Student: The target is a PadR family transcription regulator from Halobacterium: MSGETQSYPELPVSPRAVLPAFQMLSAPQRDTFVAVLQLVDDGTPPSGMRVVSRVERLGQPSSQQTIYRALSELQEYGYLRQFDGEGRAQQYVPTRNGVAAFWSAREMEARAVLS

The starting binder is a nanobody, numbered sequentially along its chain: EVQLVESGGGLVQPGGSLRLSCAASGVKGKSIITGWFRQAPGKGREFVATHWNFLGLERTNYADSVKGRFTISRDNAGNSVYLQMNSLRAEDTAVYYCLFLGLYSGRYVRMTFYWGQGTQVTVSS

Predicted complex (target, then binder):
Amino acid sequence: MSGETQSYPELPVSPRAVLPAFQMLSAPQRDTFVAVLQLVDDGTPPSGMRVVSRVERLGQPSSQQTIYRALSELQEYGYLRQFDGEGRAQQYVPTRNGVAAFWSAREMEARAVLS
Amino acid sequence: EVQLVESGGGLVQPGGSLRLSCAASGVKGKSIITGWFRQAPGKGREFVATHWNFLGLERTNYADSVKGRFTISRDNAGNSVYLQMNSLRAEDTAVYYCLFLGLYSGRYVRMTFYWGQGTQVTVSS
Repeated sequence: MSGETQSYPELPVSPRAVLPAFQMLSAPQRDTFVAVLQLVDDGTPPSGMRVVSRVERLGQPSSQQTIYRALSELQEYGYLRQFDGEGRAQQYVPTRNGVAAFWSAREMEARAVLS
Repeated sequence: EVQLVESGGGLVQPGGSLRLSCAASGVKGKSIITGWFRQAPGKGREFVATHWNFLGLERTNYADSVKGRFTISRDNAGNSVYLQMNSLRAEDTAVYYCLFLGLYSGRYVRMTFYWGQGTQVTVSS
């Protein structure tokens, strides 16, 4: 099985049965994941350097090395998968499970603030 | 700047129905969390319903007290959120507020929810 058959608009399922809760992630990890979500929502390919640039625009004071480490950790946790398209640079695509974990965290935070 | 305006409240008899609307302006992006909460006289705020979507993946959650009676929805453009309230009871009497959070509100630590002035729902004979 050669070549990539998945496109980044189709969100993959995490190979992990359980992901750590989004609130357990570090600040660089959380902001890196948000940057990936913003890029994908914009229709912009989430390459590593585009993610770095987006994190910088968010105001996260993290080095390029820190952000690439966060990308790797998010992948290990099941929040992201690497996606290789024909003729395209490697991309970091959020998983369905990771997206759900992110919004579940926001729901929990909203309930805590309102209660 | 995000602005939210709730409407559709009023006086209704027990067992009746109301449809609340929330019109939003200044919200950017397609992927947002929306929802409703309420505050009855002399009580704290209570979660009612939430809905979010991201590229076709979506979820809806309800408070146990309203499951099966209330339905949250939004229009395709994402500018309006609705709460259909059926089989209303006296304990549903409250000021109802909608809330919004968009994906593009900045760094995660600085993301906040916006809500409006509320709309009064009174369930009484």

What is the site like?

Tutor: It is mostly helical. The target offers nonpolar side chains such as Leu37, Val40, Val99, Phe102 and Trp103, among charged ones such as Asp41, Arg106 and Glu107. All structures and binding outcomes here are computed, not measured.

Student: The first trial is W52L/R107S/F113E. What do those binder residues touch?

Tutor: Trp52 in CDR2 rests on target Val99, Ala100, Trp103 and Glu107. In CDR3, Arg107 forms a salt bridge with target Asp31, and Phe113 lies against target Arg106 and Ala110. The variant is expected to be a much weaker binder than the start. Leu52 retains only target Trp103, Ser107 loses the bridge, and Glu113 merely grazes the surface. Any of these losses could matter.

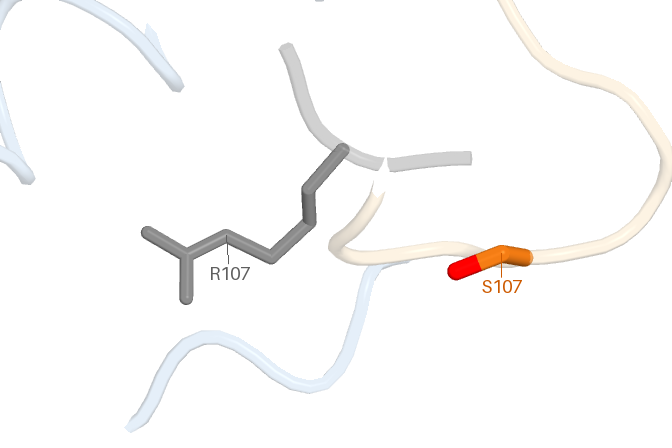
R107S, with the old side chain gray and the new orange; target residues, blue in these close-ups, are too distant to appear. In every panel, a dashed line is a polar contact in that particular model; the text follows the consensus of the predictions, so the two can differ.

Student: What about L55P/L99Y/Y108M?

Tutor: Binder Leu55 touches target Val40, while Leu99 has no steady partner. Tyr108 lies against target residues including Val34 and Phe102, and hydrogen-bonds to Glu109. The combination is predicted to be very damaging. No reliable pose emerges, so the cause is unclear, though proline could distort CDR2.

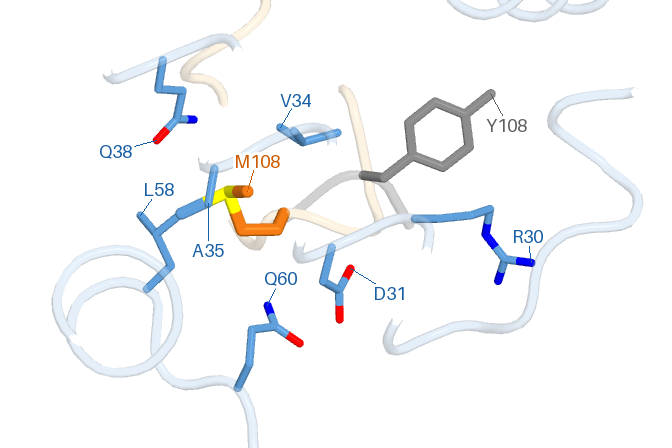
Y108M, with target Arg30, Asp31 and Val34.

Student: And I33F/F54N/Y104K?

Tutor: Binder Ile33 in CDR1 meets target Trp103 and Glu107. Phe54 in CDR2 nestles among target Leu11, Leu37, Val40, Asp41 and Val99, and Tyr104 hydrogen-bonds to target Gln38, Asp41 and Asp42. A much weaker binder is expected. The pose moves, Phe33 adds target Ala110, and Lys104 pairs with target Asp42. Asn54 leaves most of the ring's partners uncovered, which probably costs nonpolar burial.

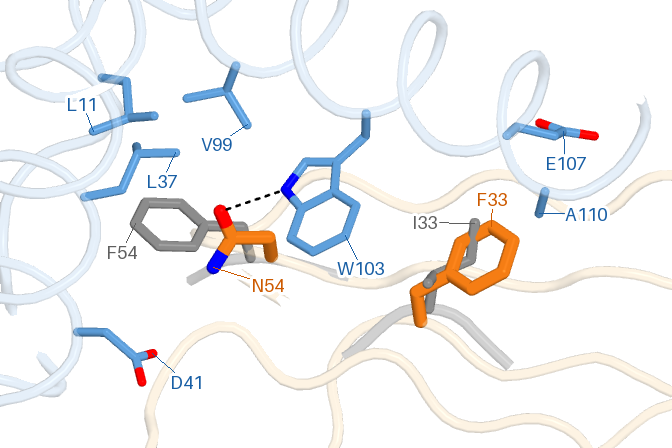
F54N and I33F, with target Leu37, Val99 and Trp103.

Student: How does I33L/L101F/Y108W fare?

Tutor: Binder Ile33 and Tyr108 have the contacts just described, and Leu101 in CDR3 touches target Arg106. This set is predicted to be advantageous and becomes the running best. Leu33 adds target Arg106, and Phe101 adds target Phe102 and Trp103, while Trp108 trades the tyrosine's whole network for target Leu58. Fuller packing around target Trp103 may explain the gain, but no replacement is isolated.

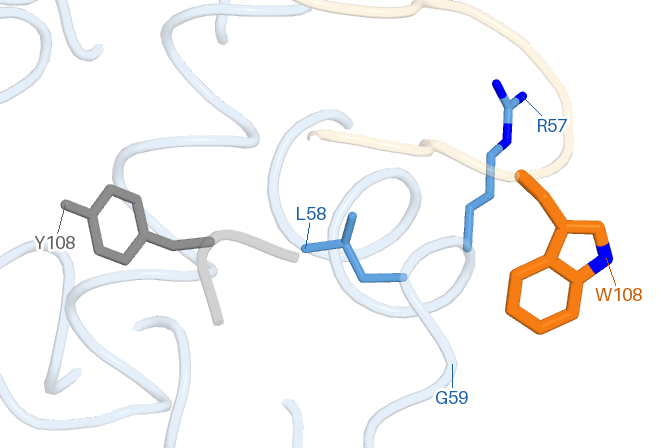
Y108W, with target Arg57, Leu58 and Gly59.

Student: From there, what does S31T/L33Y/F54R do?

Tutor: Binder Ser31 hydrogen-bonds to target Asp41, Leu33 touches target Trp103, Arg106 and Glu107, and Phe54 fills its largely nonpolar patch. The result is expected to be a far weaker binder. There is no trustworthy pose, though putting a charge in that patch is a plausible cause.

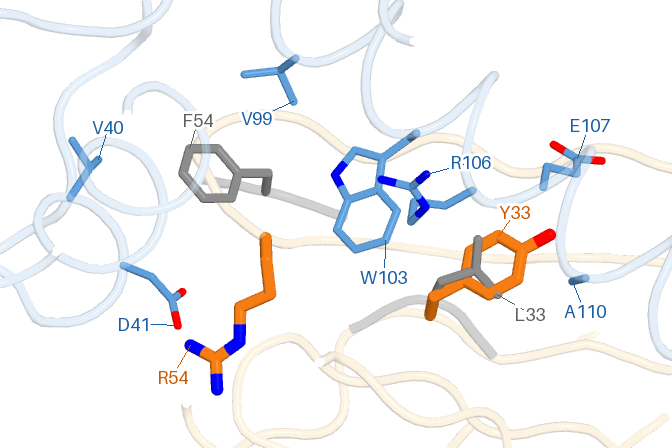
F54R and L33Y, with target Val40, Asp41 and Trp103.

Student: What happens with K30R/F54Q/L57F?

Tutor: The backbone of binder Lys30 hydrogen-bonds to target Asp41, Phe54 sits as before, and Leu57 in CDR2 touches target Arg96 and Val99. These replacements are predicted to be severely damaging. The pose is again uncertain, and a polar residue at binder position 54 is the recurring suspect.

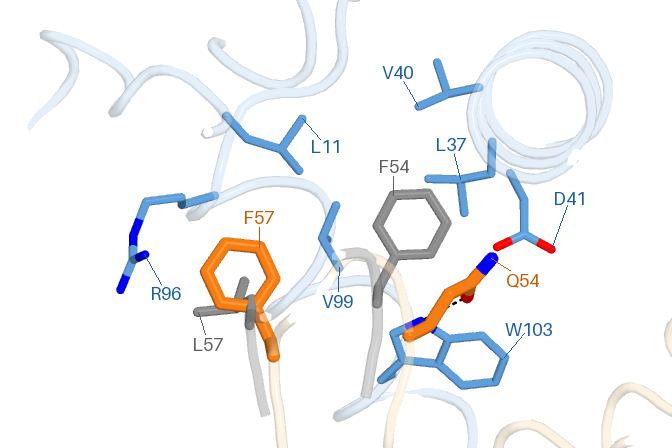
F54Q and L57F, with target Leu37, Arg96 and Val99.

Student: Next comes W52V/G106W/M111W.

Tutor: Binder Trp52 covers target Val99, Ala100 and Trp103, Gly106 has no lasting contact, and Met111 touches target Val34. Expect a much weaker binder. Both new tryptophans reach target Gln38, but Val52 keeps only target Trp103, and binder Phe54 slips off target Leu11 and Val40. Extra CDR3 bulk apparently cannot make up for a looser CDR2.

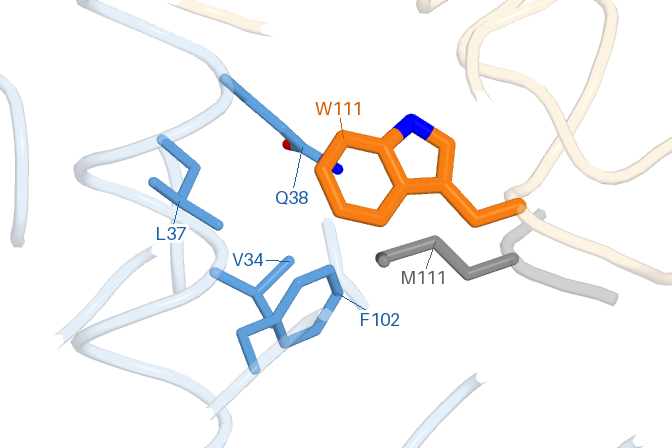
M111W, with target Val34, Gln38 and Phe102.

Student: And L33F/R59K/L103Y?

Tutor: Binder Leu33 sits by target Trp103, Arg106 and Glu107, and Arg59 skims target Ala100 and Ser104. Leu103 in CDR3 tucks against target Leu37, Phe102 and Trp103. The trial is predicted to be damaging. Phe33 swaps target Arg106 for Ala110, Lys59 holds nothing, and Tyr103 touches only target Gln38. The tyrosine may fit poorly in the leucine's nonpolar niche.

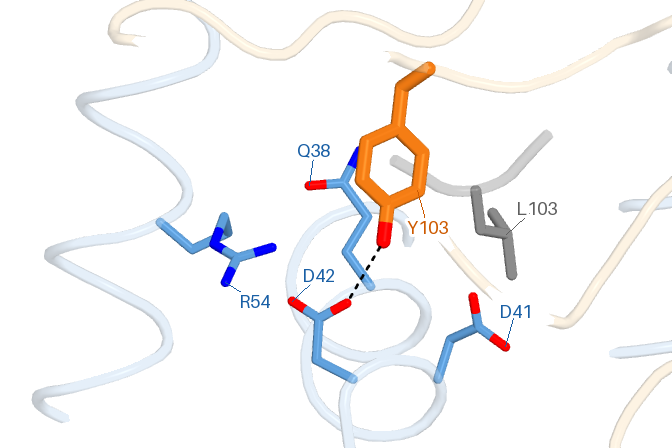
L103Y, with target Gln38, Asp41 and Asp42.

Student: What of S31N/W52L/S105V?

Tutor: Binder Ser31 bonds to target Asp41, Trp52 spans target Val99, Ala100 and Trp103, and Ser105 has no steady partner. This design is expected to be a far weaker binder. Asn31 preserves a hydrogen bond and Val105 stays free. Leu52 keeps only target Trp103, and binder Phe54 again loses target Leu11 and Val40, suggesting that the large ring helps seat its neighbor.

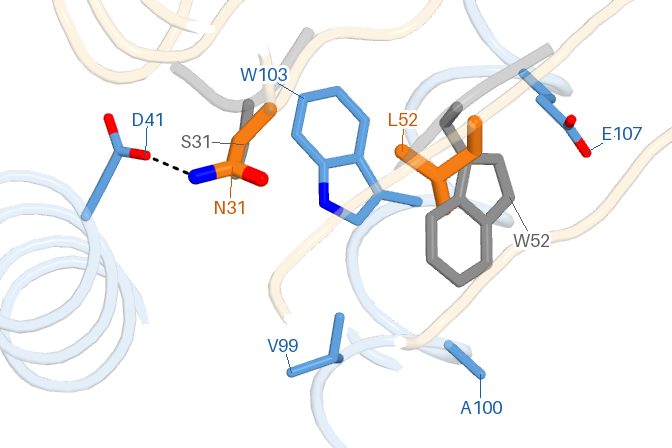
W52L and S31N, with target Asp41, Val99 and Trp103.

Student: How about T50D/F101Q/F113V?

Tutor: Binder Thr50 hydrogen-bonds to target Glu107. Phe101 touches target Phe102, Trp103 and Arg106, and Phe113 touches target Arg106, Glu109 and Ala110. The changes are predicted to be highly damaging. No dependable pose remains, but Asp50 might repel target Glu107, and two aromatic rings are gone.

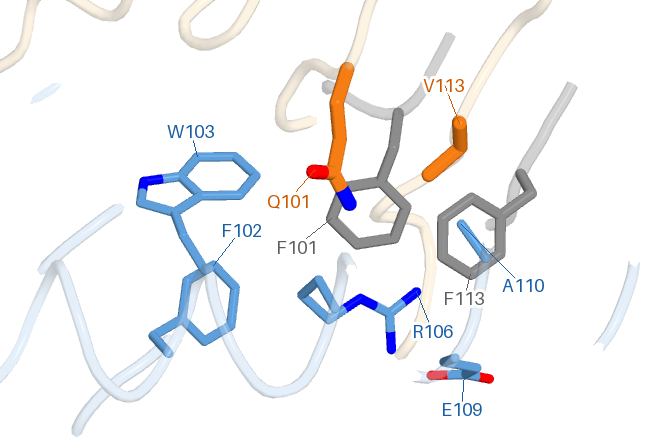
F101Q and F113V, with target Trp103, Arg106 and Ala110.

Student: Then K30H/F54R/M111S?

Tutor: Binder Lys30 and Phe54 both meet target Asp41, the ring also covering its nonpolar neighbors, and Met111 rests on target Val34. A far weaker binder is expected. His30 hydrogen-bonds to target Asp41 and Arg54 forms a salt bridge with it, but binder Ser31 loses its bond there and Ser111 has no stable contact. The bridge seems a poor substitute for nonpolar packing.

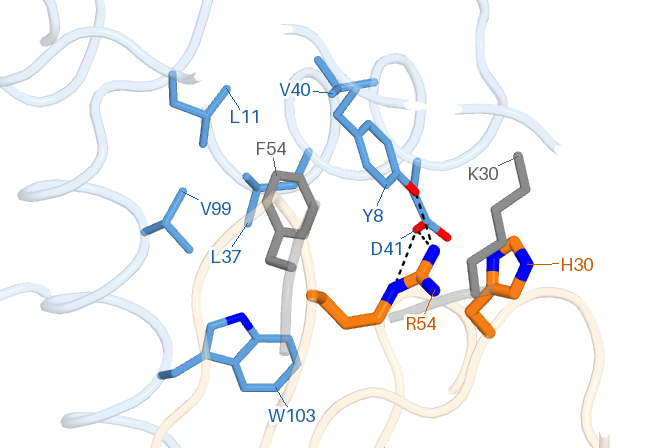
F54R and K30H, with target Leu37, Val40 and Asp41.

Student: What does L57Y/F101R/G106N give?

Tutor: Binder Leu57 touches target Arg96 and Val99, Phe101 meets target Phe102, Trp103 and Arg106, and Gly106 is free. The set is predicted to be tolerated, with essentially no change, so the running best stays. Tyr57 adds target Leu11, Asn106 finds no partner, and Arg101 puts a like charge near target Arg106. A gain and a penalty may be cancelling.

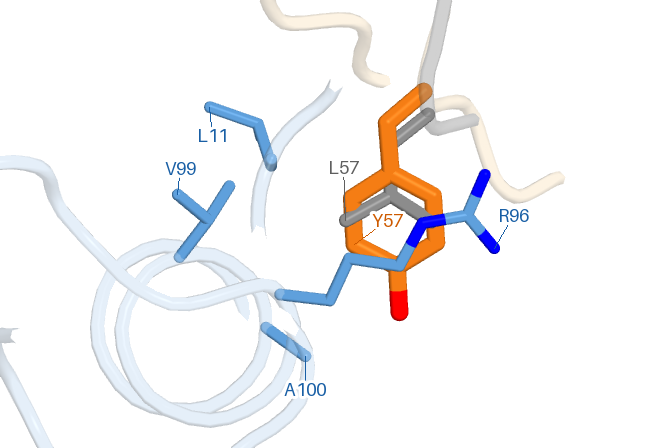
L57Y, with target Leu11, Arg96 and Val99.

Student: And I32L/L57Y/Y104S?

Tutor: Binder Ile32 only brushes target Trp103, Leu57 lies on target Arg96 and Val99, and Tyr104 now just grazes target Gln38. This variant is expected to be a stronger binder and becomes the running best. Leu32 and Ser104 remain marginal, while Tyr57 again reaches target Leu11. That wider coverage is the likeliest reason, although the replacement never appears alone.

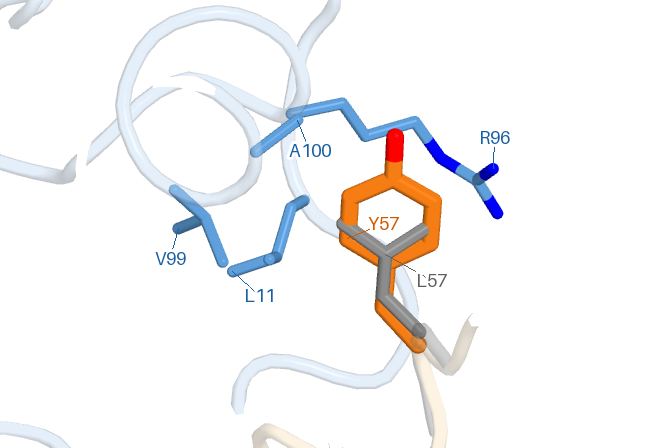
L57Y, with target Leu11, Arg96, Val99 and Ala100.

Student: Building on that, what about L33G/N53H/L103W?

Tutor: Binder Leu33 contacts target Trp103, Arg106 and Glu107, and Asn53 skims target Trp103. Leu103 meets target Leu37, Asp41, Phe102 and Trp103, with a backbone bond to Gln38. The edits are predicted to be damaging. The pose shifts, Gly33 makes almost no contact, and His53 has none that lasts. The new tryptophan touches target Leu37, Gln38 and Phe102 but misses target Trp103, whose reduced cover may explain the decline.

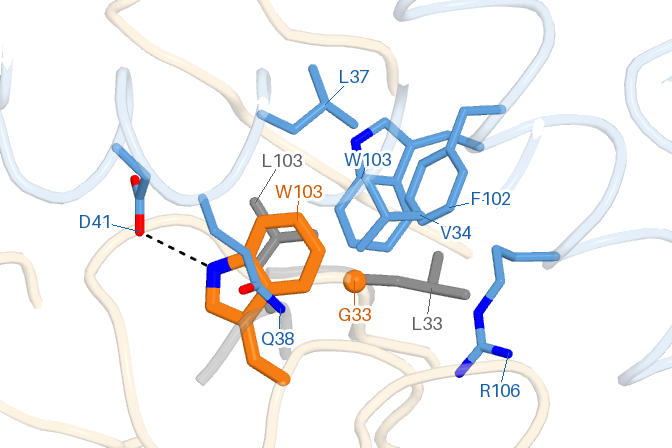
L103W and L33G, with target Leu37, Phe102 and Trp103.

Student: What follows from Y57H/L103S/F113Y?

Tutor: Binder Tyr57 covers target Leu11, Arg96 and Val99, Leu103 occupies its niche, and Phe113 lies on target Arg106, Glu109 and Ala110. The expectation is a much weaker binder. No credible pose shows why, but all three replacements add polarity, and serine would leave the niche largely empty.

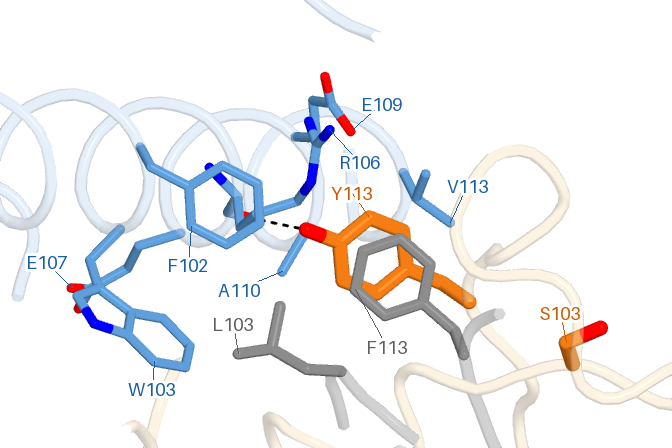
F113Y and L103S, with target Phe102, Arg106 and Ala110.

Student: And S31N/W52L/F113E?

Tutor: Binder Ser31 bonds to target Asp41, Trp52 covers target Val99, Ala100 and Trp103, and Phe113 sits by target Arg106, Glu109 and Ala110. Together these are predicted to be very damaging. Asn31 keeps the bond, but the pose moves, Leu52 holds only target Trp103, and Glu113 disengages. Binder Phe54 once more leaves target Leu11 and Val40, consistent with its relying on Trp52.

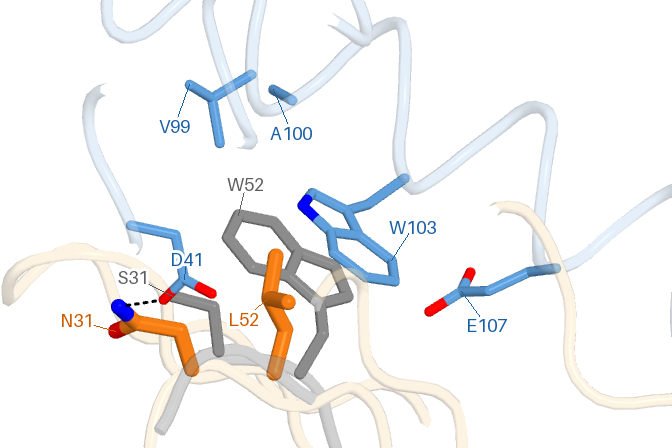
W52L and S31N, with target Asp41, Ala100 and Trp103.

Student: How does L33F/F101H/S104N turn out?

Tutor: Binder Leu33 and Phe101 both touch target Trp103 and Arg106, while Ser104 grazes target Asp42. It is expected to be a weaker binder. Phe33 loses target Arg106, His101 keeps both partners and adds a hydrogen bond to that arginine, and Asn104 stays peripheral. The contacts do not clearly explain the drop, though Phe33 has accompanied losses before.

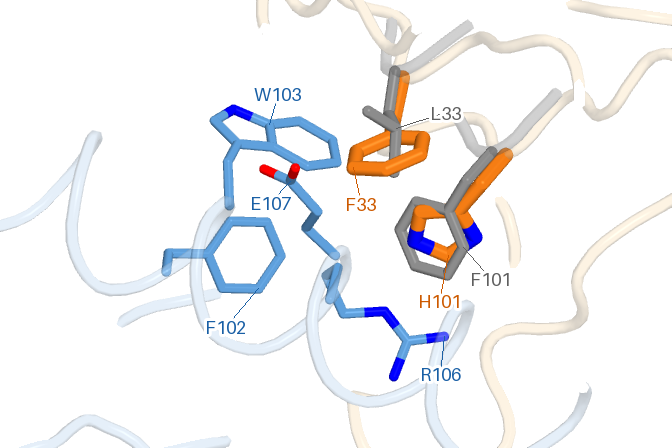
L33F and F101H, with target Trp103, Arg106 and Glu107.

Student: What about W52Y/W108H/F113D?

Tutor: Binder Trp52 spans target Val99, Ala100 and Trp103, Trp108 now only brushes target Gln38, and Phe113 rests on target Arg106, Glu109 and Ala110. This is predicted to be strongly damaging. The pose shifts, neither His108 nor Asp113 holds a contact, and Tyr52 keeps only target Trp103. Even another aromatic seems too small to replace that tryptophan.

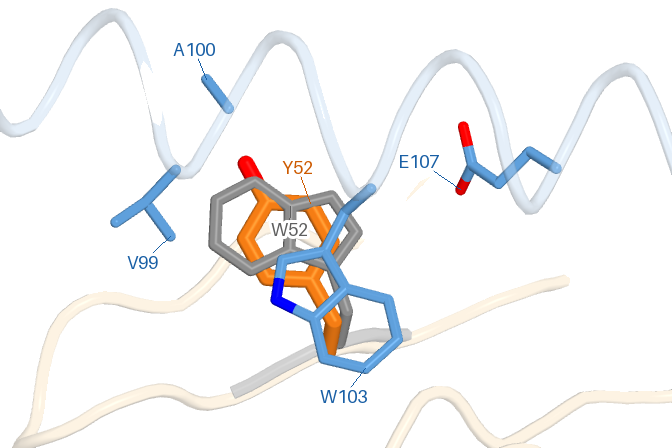
W52Y, with target Val99, Ala100 and Trp103.

Student: Which design is best overall?

Tutor: The one carrying I33L/L101F/Y108W and I32L/L57Y/Y104S. Its interface is confidently modelled, and it is expected to be a stronger binder than the start: EVQLVESGGGLVQPGGSLRLSCAASGVKGKSLLTGWFRQAPGKGREFVATHWNFLGYERTNYADSVKGRFTISRDNAGNSVYLQMNSLRAEDTAVYYCLFFGLSSGRWVRMTFYWGQGTQVTVSS

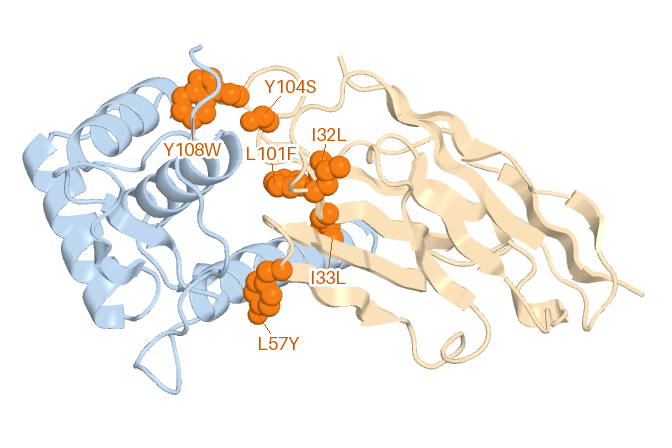
The final complex, with the target pale blue, the binder pale orange and side chains differing from the start as orange spheres.

Student: So what does this target want?

Tutor: The predictions favor broad nonpolar packing, with the caution that replacements always come in groups. In the binder's CDR2, they favor Trp52 over target Val99, Ala100 and Trp103, Phe54 among target Leu11, Leu37 and Val40, and Tyr57 reaching target Leu11. They also favor binder Leu33, Phe101 and Leu103 around target Trp103, and Phe113 against target Arg106 and Ala110, though position 101 shows some latitude.

The best design keeps hydrogen bonds from binder Ser31 to target Asp41, and from Thr50 and Asn61 to target Glu107. Its framework Phe37, Arg45 and Phe47 cover the target's Ala110, Arg111 and Leu114 between them. The starting tyrosines at binder positions 104 and 108 appear dispensable.

The predictions disfavor smaller residues at binder position 52, polar or charged ones at 54, acids at 113, and aromatics or drastic shrinkage at 33 and 103. A new salt bridge or hydrogen bond does not appear to repay lost packing here.